# Reading a nanobody interface on Sequestosome-1

The starting design was a 118-residue nanobody set against a domain of Sequestosome-1, the autophagy receptor also called p62. All structures and binding outcomes here were predicted, and none was measured.

Target sequence: GPHMSLTVKAYLLGKEDAAREIRRFSFCCSPEPEAEAEAAAGPGPCERLLSRVAALFPALRPGGFQAHYRAERGDLVAFSSDEELTMAMSYVKDDIFRIYIKEK

Starting nanobody: EVQLVESGGGLVQPGGSLTLSCAASGSVSSILVTSWYRQAPGKKRELVAGIDNAGVTAFMDSVKGRFTISRDNAKNSVYLQMNSLRAEDTAVYYCAALAASDSAKKYWGQGTLVTVSS

Structure prediction before any mutation:
């Protein structure tokens, strides 16, 4: 089975925030993230997540969309940094990390 | 299969400090994010702070600069250091862990009461 993974459900939003397309995927996390962070000349976890999103949705271009999570009050909050991703993952409910994608 | 036990709550005067601890056991290597929430009487539970498995931290705006969060992997514990406490910090504080598996799951501790009062 997957080791250190998180199930992500990504909603590509269209007009009036209606979902145009929904994709579900596993986002793989290292079992030793501190060791990888020490070697981290490469992209951080947020960039890796968003690159996966760009690869999965044919309508999206890298840098051509903004990802959001749903905060406690139900509002969509944008995220684009590792710090903001940590906050987003703290709001996970029902064991699925839901993210909402708006084209720029 | 993650168990969380909070400790460190108590009564403290405004301006004081407390350290909350969240000790994890079970499948601890699967934890992706450990978070602290709080719930004051009559209010919705709110996220206070989080730390991921790479050590990246995040805080709600009202606690930035006053609270810090850290992890001790040898003890499988996460600590919330609360400084410059105010009456509005009074709440039951809960530790939560988002654990990776075939089906990701969030686990909760029992809560620890923090009261800030003169």
């Amino acid at each position: 089975g997957p080791h250190m993974s998180l199930t992500v459900k990504a909603y590509l939003l269209g007009k009036e925030d209606a979902a145009r397309e929904i994709r579900r995927f596993s986002f793989c996390c290292s079992p030793e993230p501190e060791a990888e962070a020490e070697a981290a000349a490469g992209p951080g976890p947020c960039e890796r997540l968003l690159s996966r999103v760009a690869a999965l949705f044919p309508a999206l271009r890298p840098g051509g969309f903004q990802a959001h999570y749903r905060a406690e009050r139900g509002d969509l909050v944008a995220f684009s940094s590792d710090e903001e991703l940590t906050m987003a993952m703290s709001y996970v409910k029902d064991d699925i990390f839901r993210i909402y994608i708006k084209e720029k | 299969e993650v168990q969380l036990v909070e400790s460190g709550g108590g009564l403290v005067q405004p301006g004081g400090s407390l350290t909350l601890s969240c000790a994890a056991s079970g499948s601890v290597s699967s934890i992706l994010v450990t978070s602290w929430y709080r719930q004051a009487p009559g209010k919705k539970r709110e996220l206070v702070a989080g730390i991921d498995n790479a050590g990246v931290t995040a805080f709600m705006d009202s606690v930035k600069g006053r609270f810090t969060i850290s992890r001790d992997n040898a003890k499988n514990s996460v600590y919330l250091q609360m400084n410059s406490l105010r009456a509005e910090d009074t709440a039951v504080y809960y530790c939560a862990a988002l654990a990776a598996s075939d089906s990701a799951k969030k686990y909760w501790g029992q809560g620890t009461l923090v009261t800030v009062s003169s």

Numbering runs sequentially along each chain, without an antibody scheme. The nanobody lay along the target helix spanning D82 to Y91. Its CDR2 residues D52, V56 and A58 covered the first turns, while V33 and framework L47 met the later ones. Binder S35, Y37 and K106 all hydrogen-bonded to target S90, the latter two to its backbone. Beside the helix, binder L32, L98 and A100 gathered around target residues M4 to L6, and binder K105 rested against target D95.

Each variant was made from the best design so far, called the parent, and compared with it.

## 1. S35→E and L98→W

Binder S35 hydrogen-bonded to target S90, and L98 lay against target L6 and V92. With S35→E and L98→W applied, predicted binding went down. No reliable complex emerged, although either larger side chain could have crowded the interface.

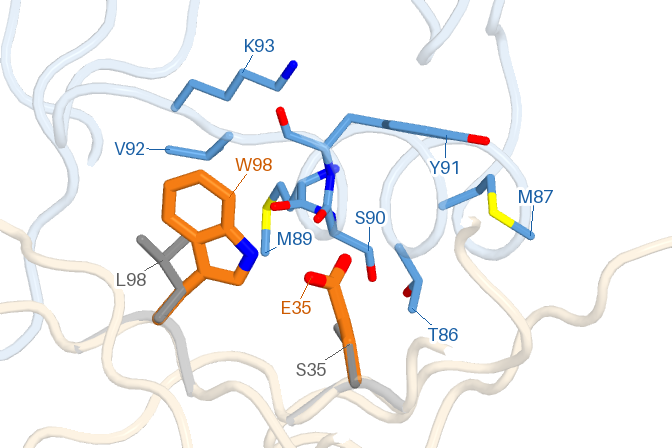
S35→E and L98→W overlaid on the parent's pose near target S90 and V92, with old side chains gray, new ones orange and target residues blue. The close-ups each come from a single predicted structure, whose polar contacts are dashed; a bond that most other predictions lack is treated as absent in the text.

## 2. L98→E and K105→H

L98→E changed the leucine touching target L6 and V92, and K105→H the lysine against target D95. This variant was a weaker predicted binder than the parent. Its placement was uncertain, but a carboxylate among hydrophobic neighbours is a plausible cost.

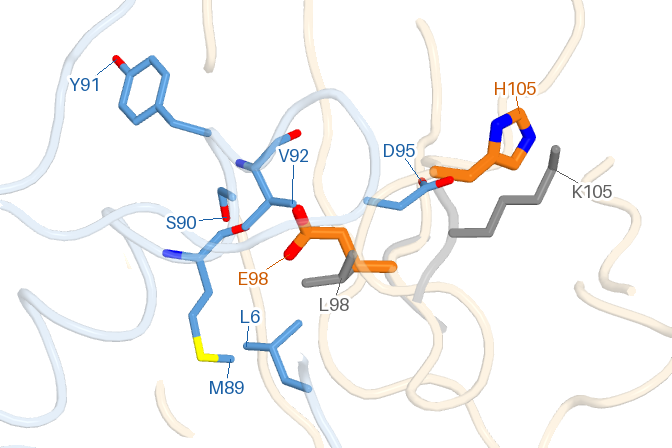
L98→E and K105→H overlaid on the parent's pose near target L6, V92 and D95.

## 3. L32→W and A58→I

L32→W enlarged a residue contacting target L6 and C29, and A58→I one facing target T86 and M87. Prediction placed the pair below the parent. The binder found no dependable position, perhaps because one or both sites lacked room.

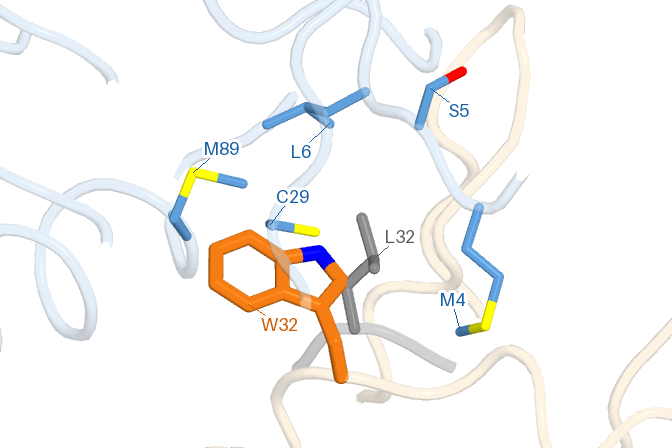
L32→W beside target M4, L6, C29 and M89.

## 4. T57→A and A100→V

T57→A trimmed a residue that grazed target E83 and T86, while A100→V enlarged one resting on target M4 and S5. In the prediction, this variant performed far better than the parent and replaced it.

V100 additionally reached target L6, and A57 only brushed target E83. Binder V33 gained contact with target S90, binder L32 lost target L6, and the hydrogen bond to target T86 passed from binder D52 to the V56 backbone. Better hydrophobic filling or a resettled CDR2 could explain the gain, so neither mutation takes sole credit.

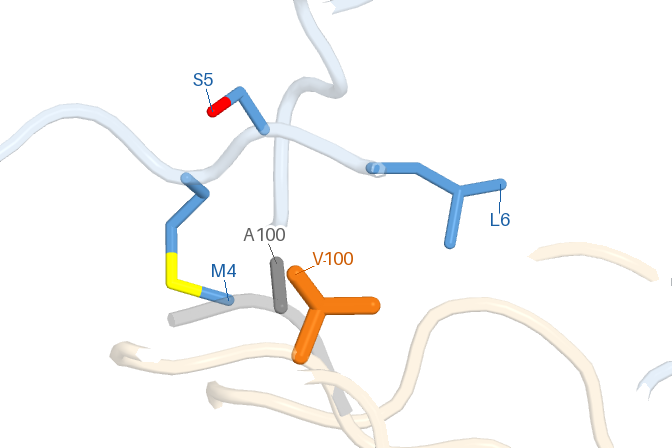
A100→V beside target M4, S5 and L6.

## 5. A54→L and A104→Y

Binder A54 had no consistent partner, and A104 lay against target D95. With A54→L and A104→Y, the variant was expected to bind far less tightly than the parent. Yet L54 reached target P31 and P45, and Y104 contacted target L6, T7 and D95, hydrogen-bonding to the backbone of the first two. These added contacts do not explain the loss.

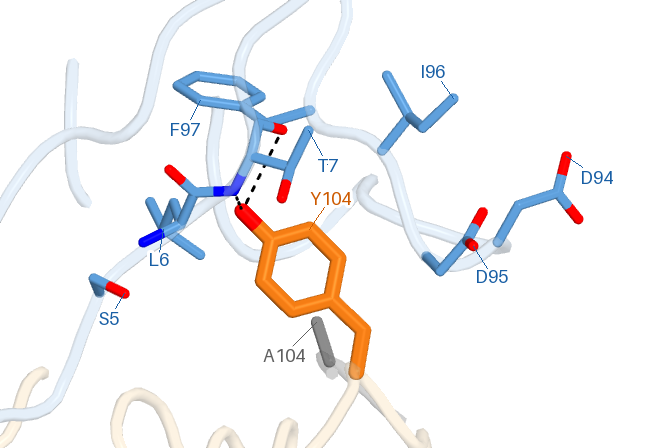
A104→Y beside target L6, T7 and D95.

## 6. K106→R

K106→R replaced the lysine that hydrogen-bonded to the backbone of target S90 and V92. It was predicted to reduce affinity relative to the parent. Arginine kept those bonds, but binder V33 lost contact with target S90, suggesting that the broader guanidinium group shifted the fit.

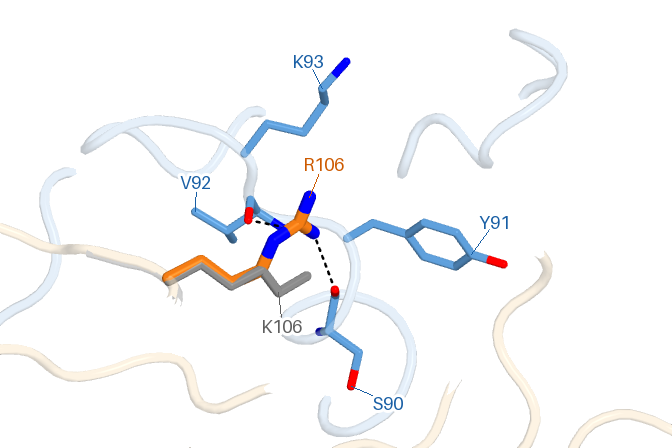
K106→R beside target S90, Y91 and V92.

## 7. L32→Y and A58→G

In the parent, L32 touched target C29 and M89, and A58 sat against target E83, T86 and M87. With L32→Y and A58→G, predicted binding went up, and this variant became the parent.

Y32 kept the leucine's partners, G58 only skimmed the helix, and binder V33 lost contact with target M89 and S90. The ring may offer a broader surface, or glycine may ease crowding, but the contacts do not settle which mattered.

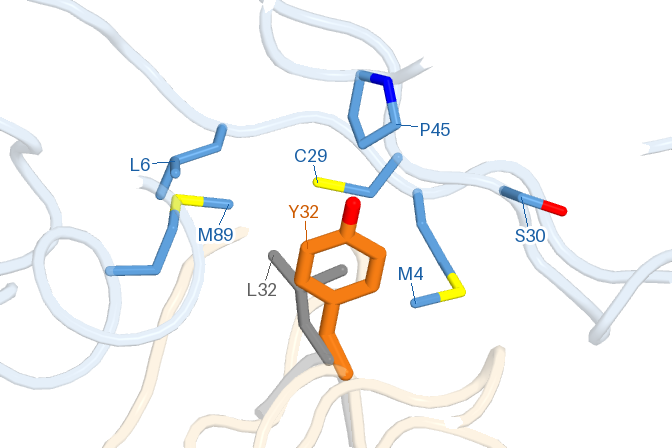
L32→Y beside target M4, C29 and M89.

## 8. G58→N and K106→M

G58→N added a side chain close to target E83, T86 and M87, while K106→M removed the amine bonded to the backbone of target S90 and V92. The variant was a far weaker predicted binder than the parent. Its docking was unresolved. Methionine cannot donate those hydrogen bonds, and asparagine may also have crowded the helix.

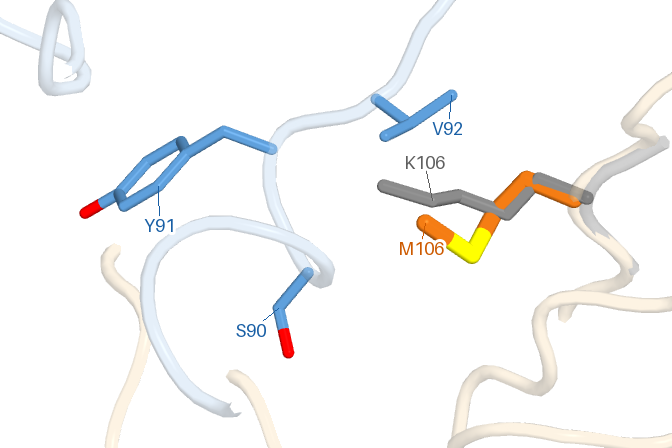
K106→M overlaid on the parent's pose near target S90, Y91 and V92.

## 9. Y32→R

Y32→R exchanged the ring lying on target C29 and M89 for a flexible cation. The calculation put it far below the parent. No trustworthy pose remained, probably because this largely nonpolar patch compensates poorly for taking a charge out of water.

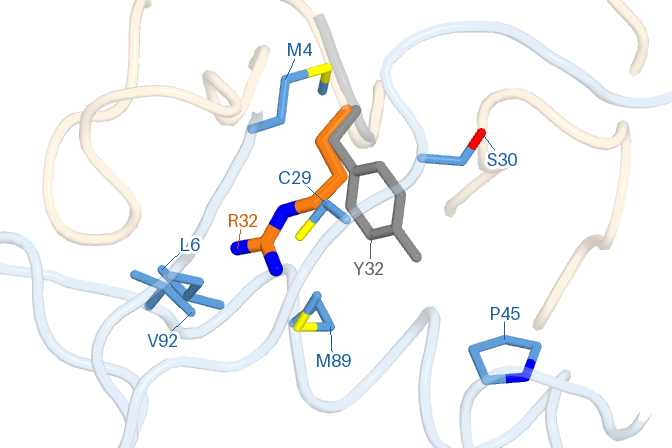
Y32→R overlaid on the parent's pose near target M4, C29 and M89.

## 10. A57→I and S103→G

A57→I and S103→G altered residues that just reached target E83 and D95, respectively. The modelled variant performed worse than the parent. Both new residues kept the same glancing contacts, leaving no clear explanation at the interface.

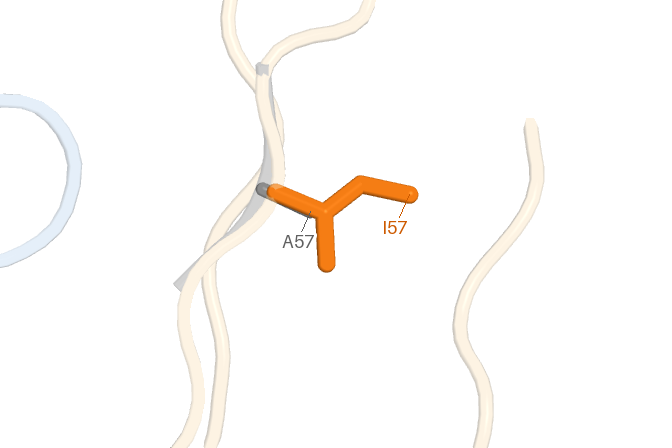
A57→I, with no target residue near enough to be drawn.

## 11. S30→D and A104→I

Binder S30 grazed target M4, and A104 contacted target D95. The variant carrying S30→D and A104→I was expected to bind much less tightly than the parent. D30 stayed peripheral, while I104 touched target L6, V92 and D95 and made a backbone hydrogen bond to the last. The new charge or added bulk might be responsible, but the contacts showed no obvious fault.

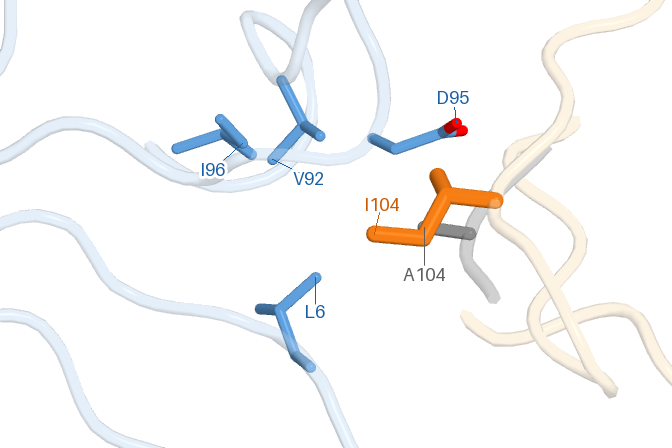
A104→I beside target L6, V92 and D95.

## 12. Y32→A and N53→E

Y32→A removed the ring against target C29 and M89, and N53→E changed a residue hydrogen-bonded to the backbone of target S30. Together they were predicted to reduce affinity sharply from the parent's level.

A32 merely brushed target M4, while E53 contacted target M4 and hydrogen-bonded to target S30. Binder L98 lost target M89 and V100 lost target M4, although a like-charge approach between binder E46 and target E72 also disappeared. Removing the ring may have loosened the surrounding hydrophobic cluster.

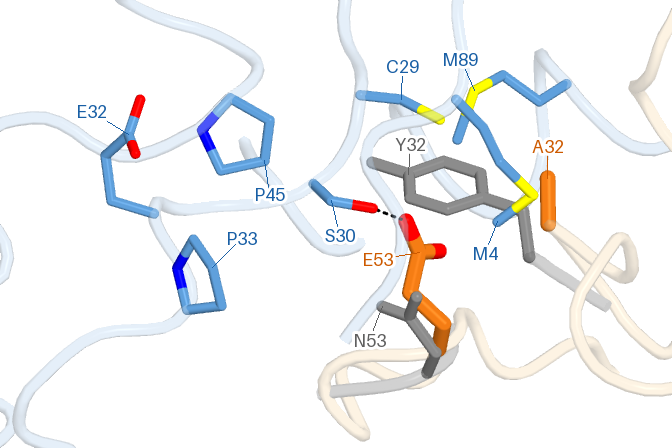
Y32→A and N53→E beside target M4, C29, S30 and M89.

## 13. Y32→V and G58→L

Binder Y32 covered target C29 and M89, and G58 skimmed target E83, T86 and M87. With Y32→V and G58→L, computed binding fell far below the parent's. The arrangement was uncertain, but valine may have left a gap while leucine pressed into the helix.

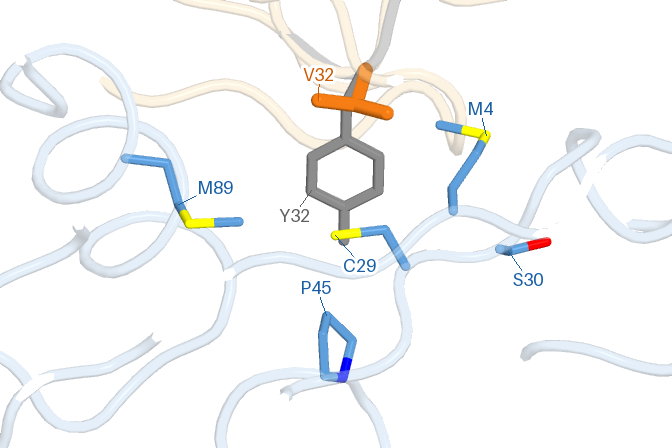
Y32→V overlaid on the parent's pose near target C29 and M89.

## 14. I51→P and V56→T

I51→P changed a residue in faint contact with target T86. V56→T changed one that lay on target D82 and E83 and bonded through its backbone to target T86. The variant was a much weaker predicted binder than the parent and could not be placed reliably. Proline may have distorted the strand entering CDR2, and threonine's hydroxyl may have suited the contact less well.

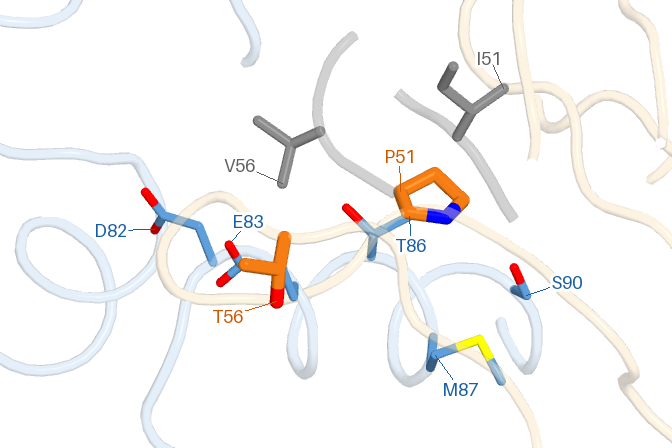
I51→P and V56→T overlaid on the parent's pose near target D82, E83 and T86.

## 15. S35→N

S35→N swapped the hydroxyl bonded to target S90 for an amide. Prediction placed this single mutation far below the parent, with no well-defined complex. Asparagine can also hydrogen-bond, so the site probably depends on serine's small size and geometry.

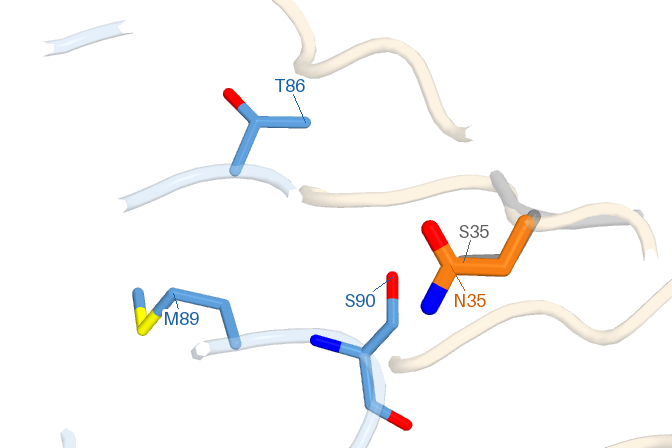
S35→N overlaid on the parent's pose near target T86, M89 and S90.

## 16. I51→L and F59→Y

I51→L and F59→Y affected residues that lightly touched target T86 and M87, respectively. In the model, the variant performed worse than the parent. The marginal contacts persisted and do not account for this, so the cost may lie within the nanobody's own packing.

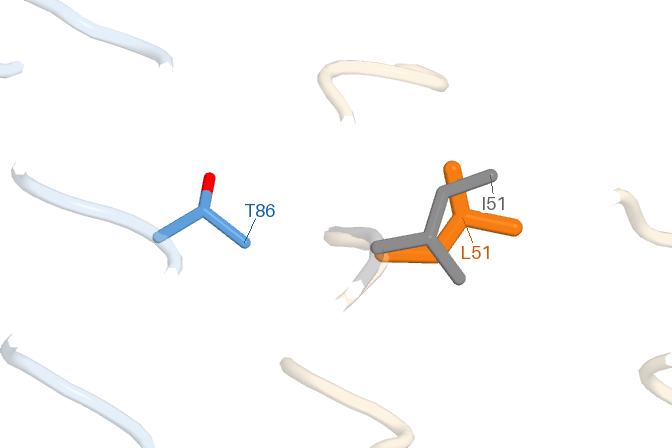
I51→L beside target T86.

## 17. S30→A and S35→K

Binder S30 grazed target M4, and S35 hydrogen-bonded to target S90. With S30→A and S35→K, the variant was expected to bind far less tightly than the parent. No convincing pose formed. Lysine is the likelier cause, since glutamate and asparagine at this position had also accompanied losses.

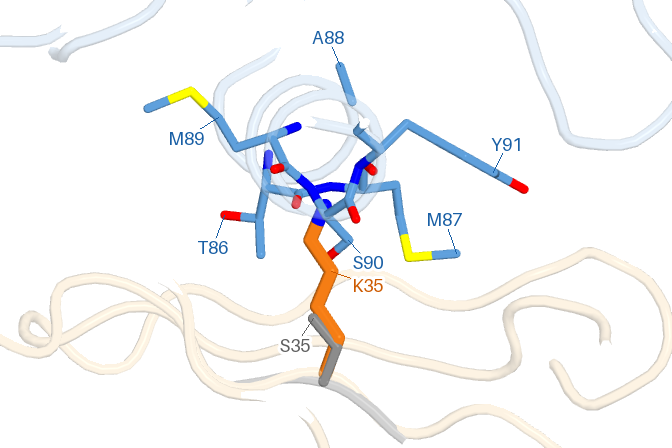
S35→K overlaid on the parent's pose near target T86, M89 and S90.

## 18. G58→W

G58→W put an indole where glycine skimmed target E83, T86 and M87. It was predicted to reduce affinity greatly compared with the parent. The binder had no settled placement, as with isoleucine, asparagine and leucine here, which suggests that the helix leaves very little room.

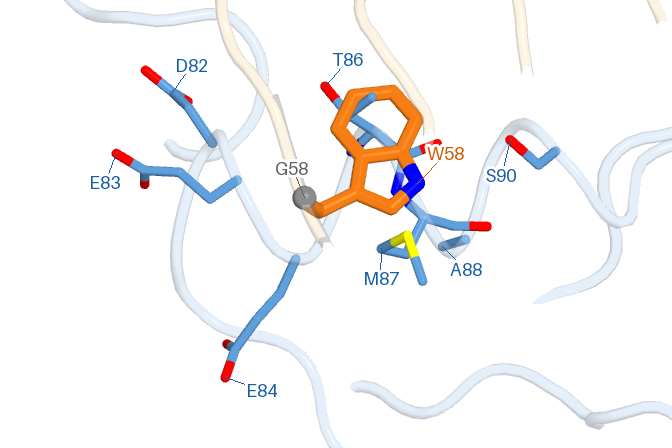
G58→W overlaid on the parent's pose near target E83, T86 and M87.

## 19. V100→I

V100→I added one carbon to the side chain resting on target M4 and S5. Predicted binding went up relative to the parent, and the mutation was kept. I100 contacted only target M4. It may fit that methionine more snugly, though the contacts alone do not explain the gain.

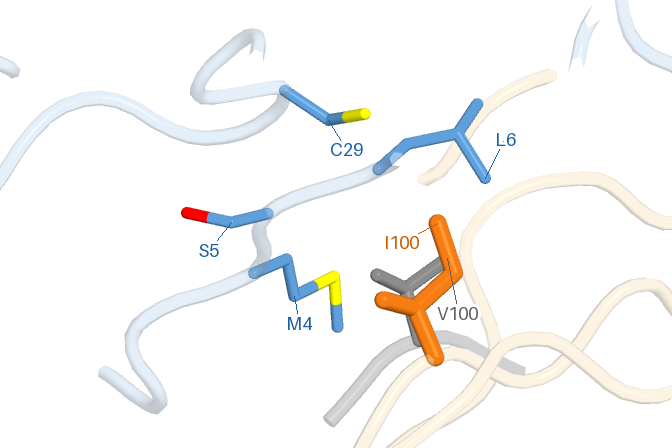
V100→I beside target M4, S5, L6 and C29.

## The final design and what the target favors

The best design was variant 19, carrying L32→Y, T57→A, A58→G and A100→I relative to the start. Its predicted binding was far better than the starting design's, and its interface was modelled with confidence.

Final nanobody: EVQLVESGGGLVQPGGSLTLSCAASGSVSSIYVTSWYRQAPGKKRELVAGIDNAGVAGFMDSVKGRFTISRDNAKNSVYLQMNSLRAEDTAVYYCAALAISDSAKKYWGQGTLVTVSS

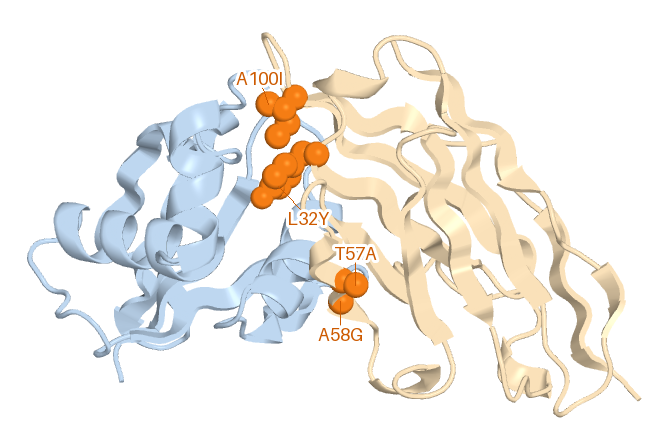
The final complex, with the target pale blue, the binder pale orange and side chains differing from the start shown as orange spheres.

The predictions favor a close polar fit around target S90. Binder S35 hydrogen-bonded to it, Y37 to its backbone, and K106 to the backbone of target S90 and V92. Serine was preferred even to asparagine, and lysine even to arginine. Along the helix, binder L47 covered target M87, S90 and Y91, while V56 met target D82, E83 and T86. Binder Y37 and L47 were never varied, so their preferences remain open. Binder position 58 appears to need minimal bulk, with glycine in the best design.

Beside the helix, the predictions favor well-fitted nonpolar surface: binder Y32 on target M4, C29 and M89, L98 on target M89 and V92, and isoleucine over valine at binder position 100, against target M4.

They argue against enlarging binder S35, putting a bulky residue at 58 or placing arginine at 32. Less certainly, because the mutations came in pairs, they disfavor shrinking binder Y32, replacing I51 or L98, and enlarging A104, where extra contacts accompanied much weaker predicted binding.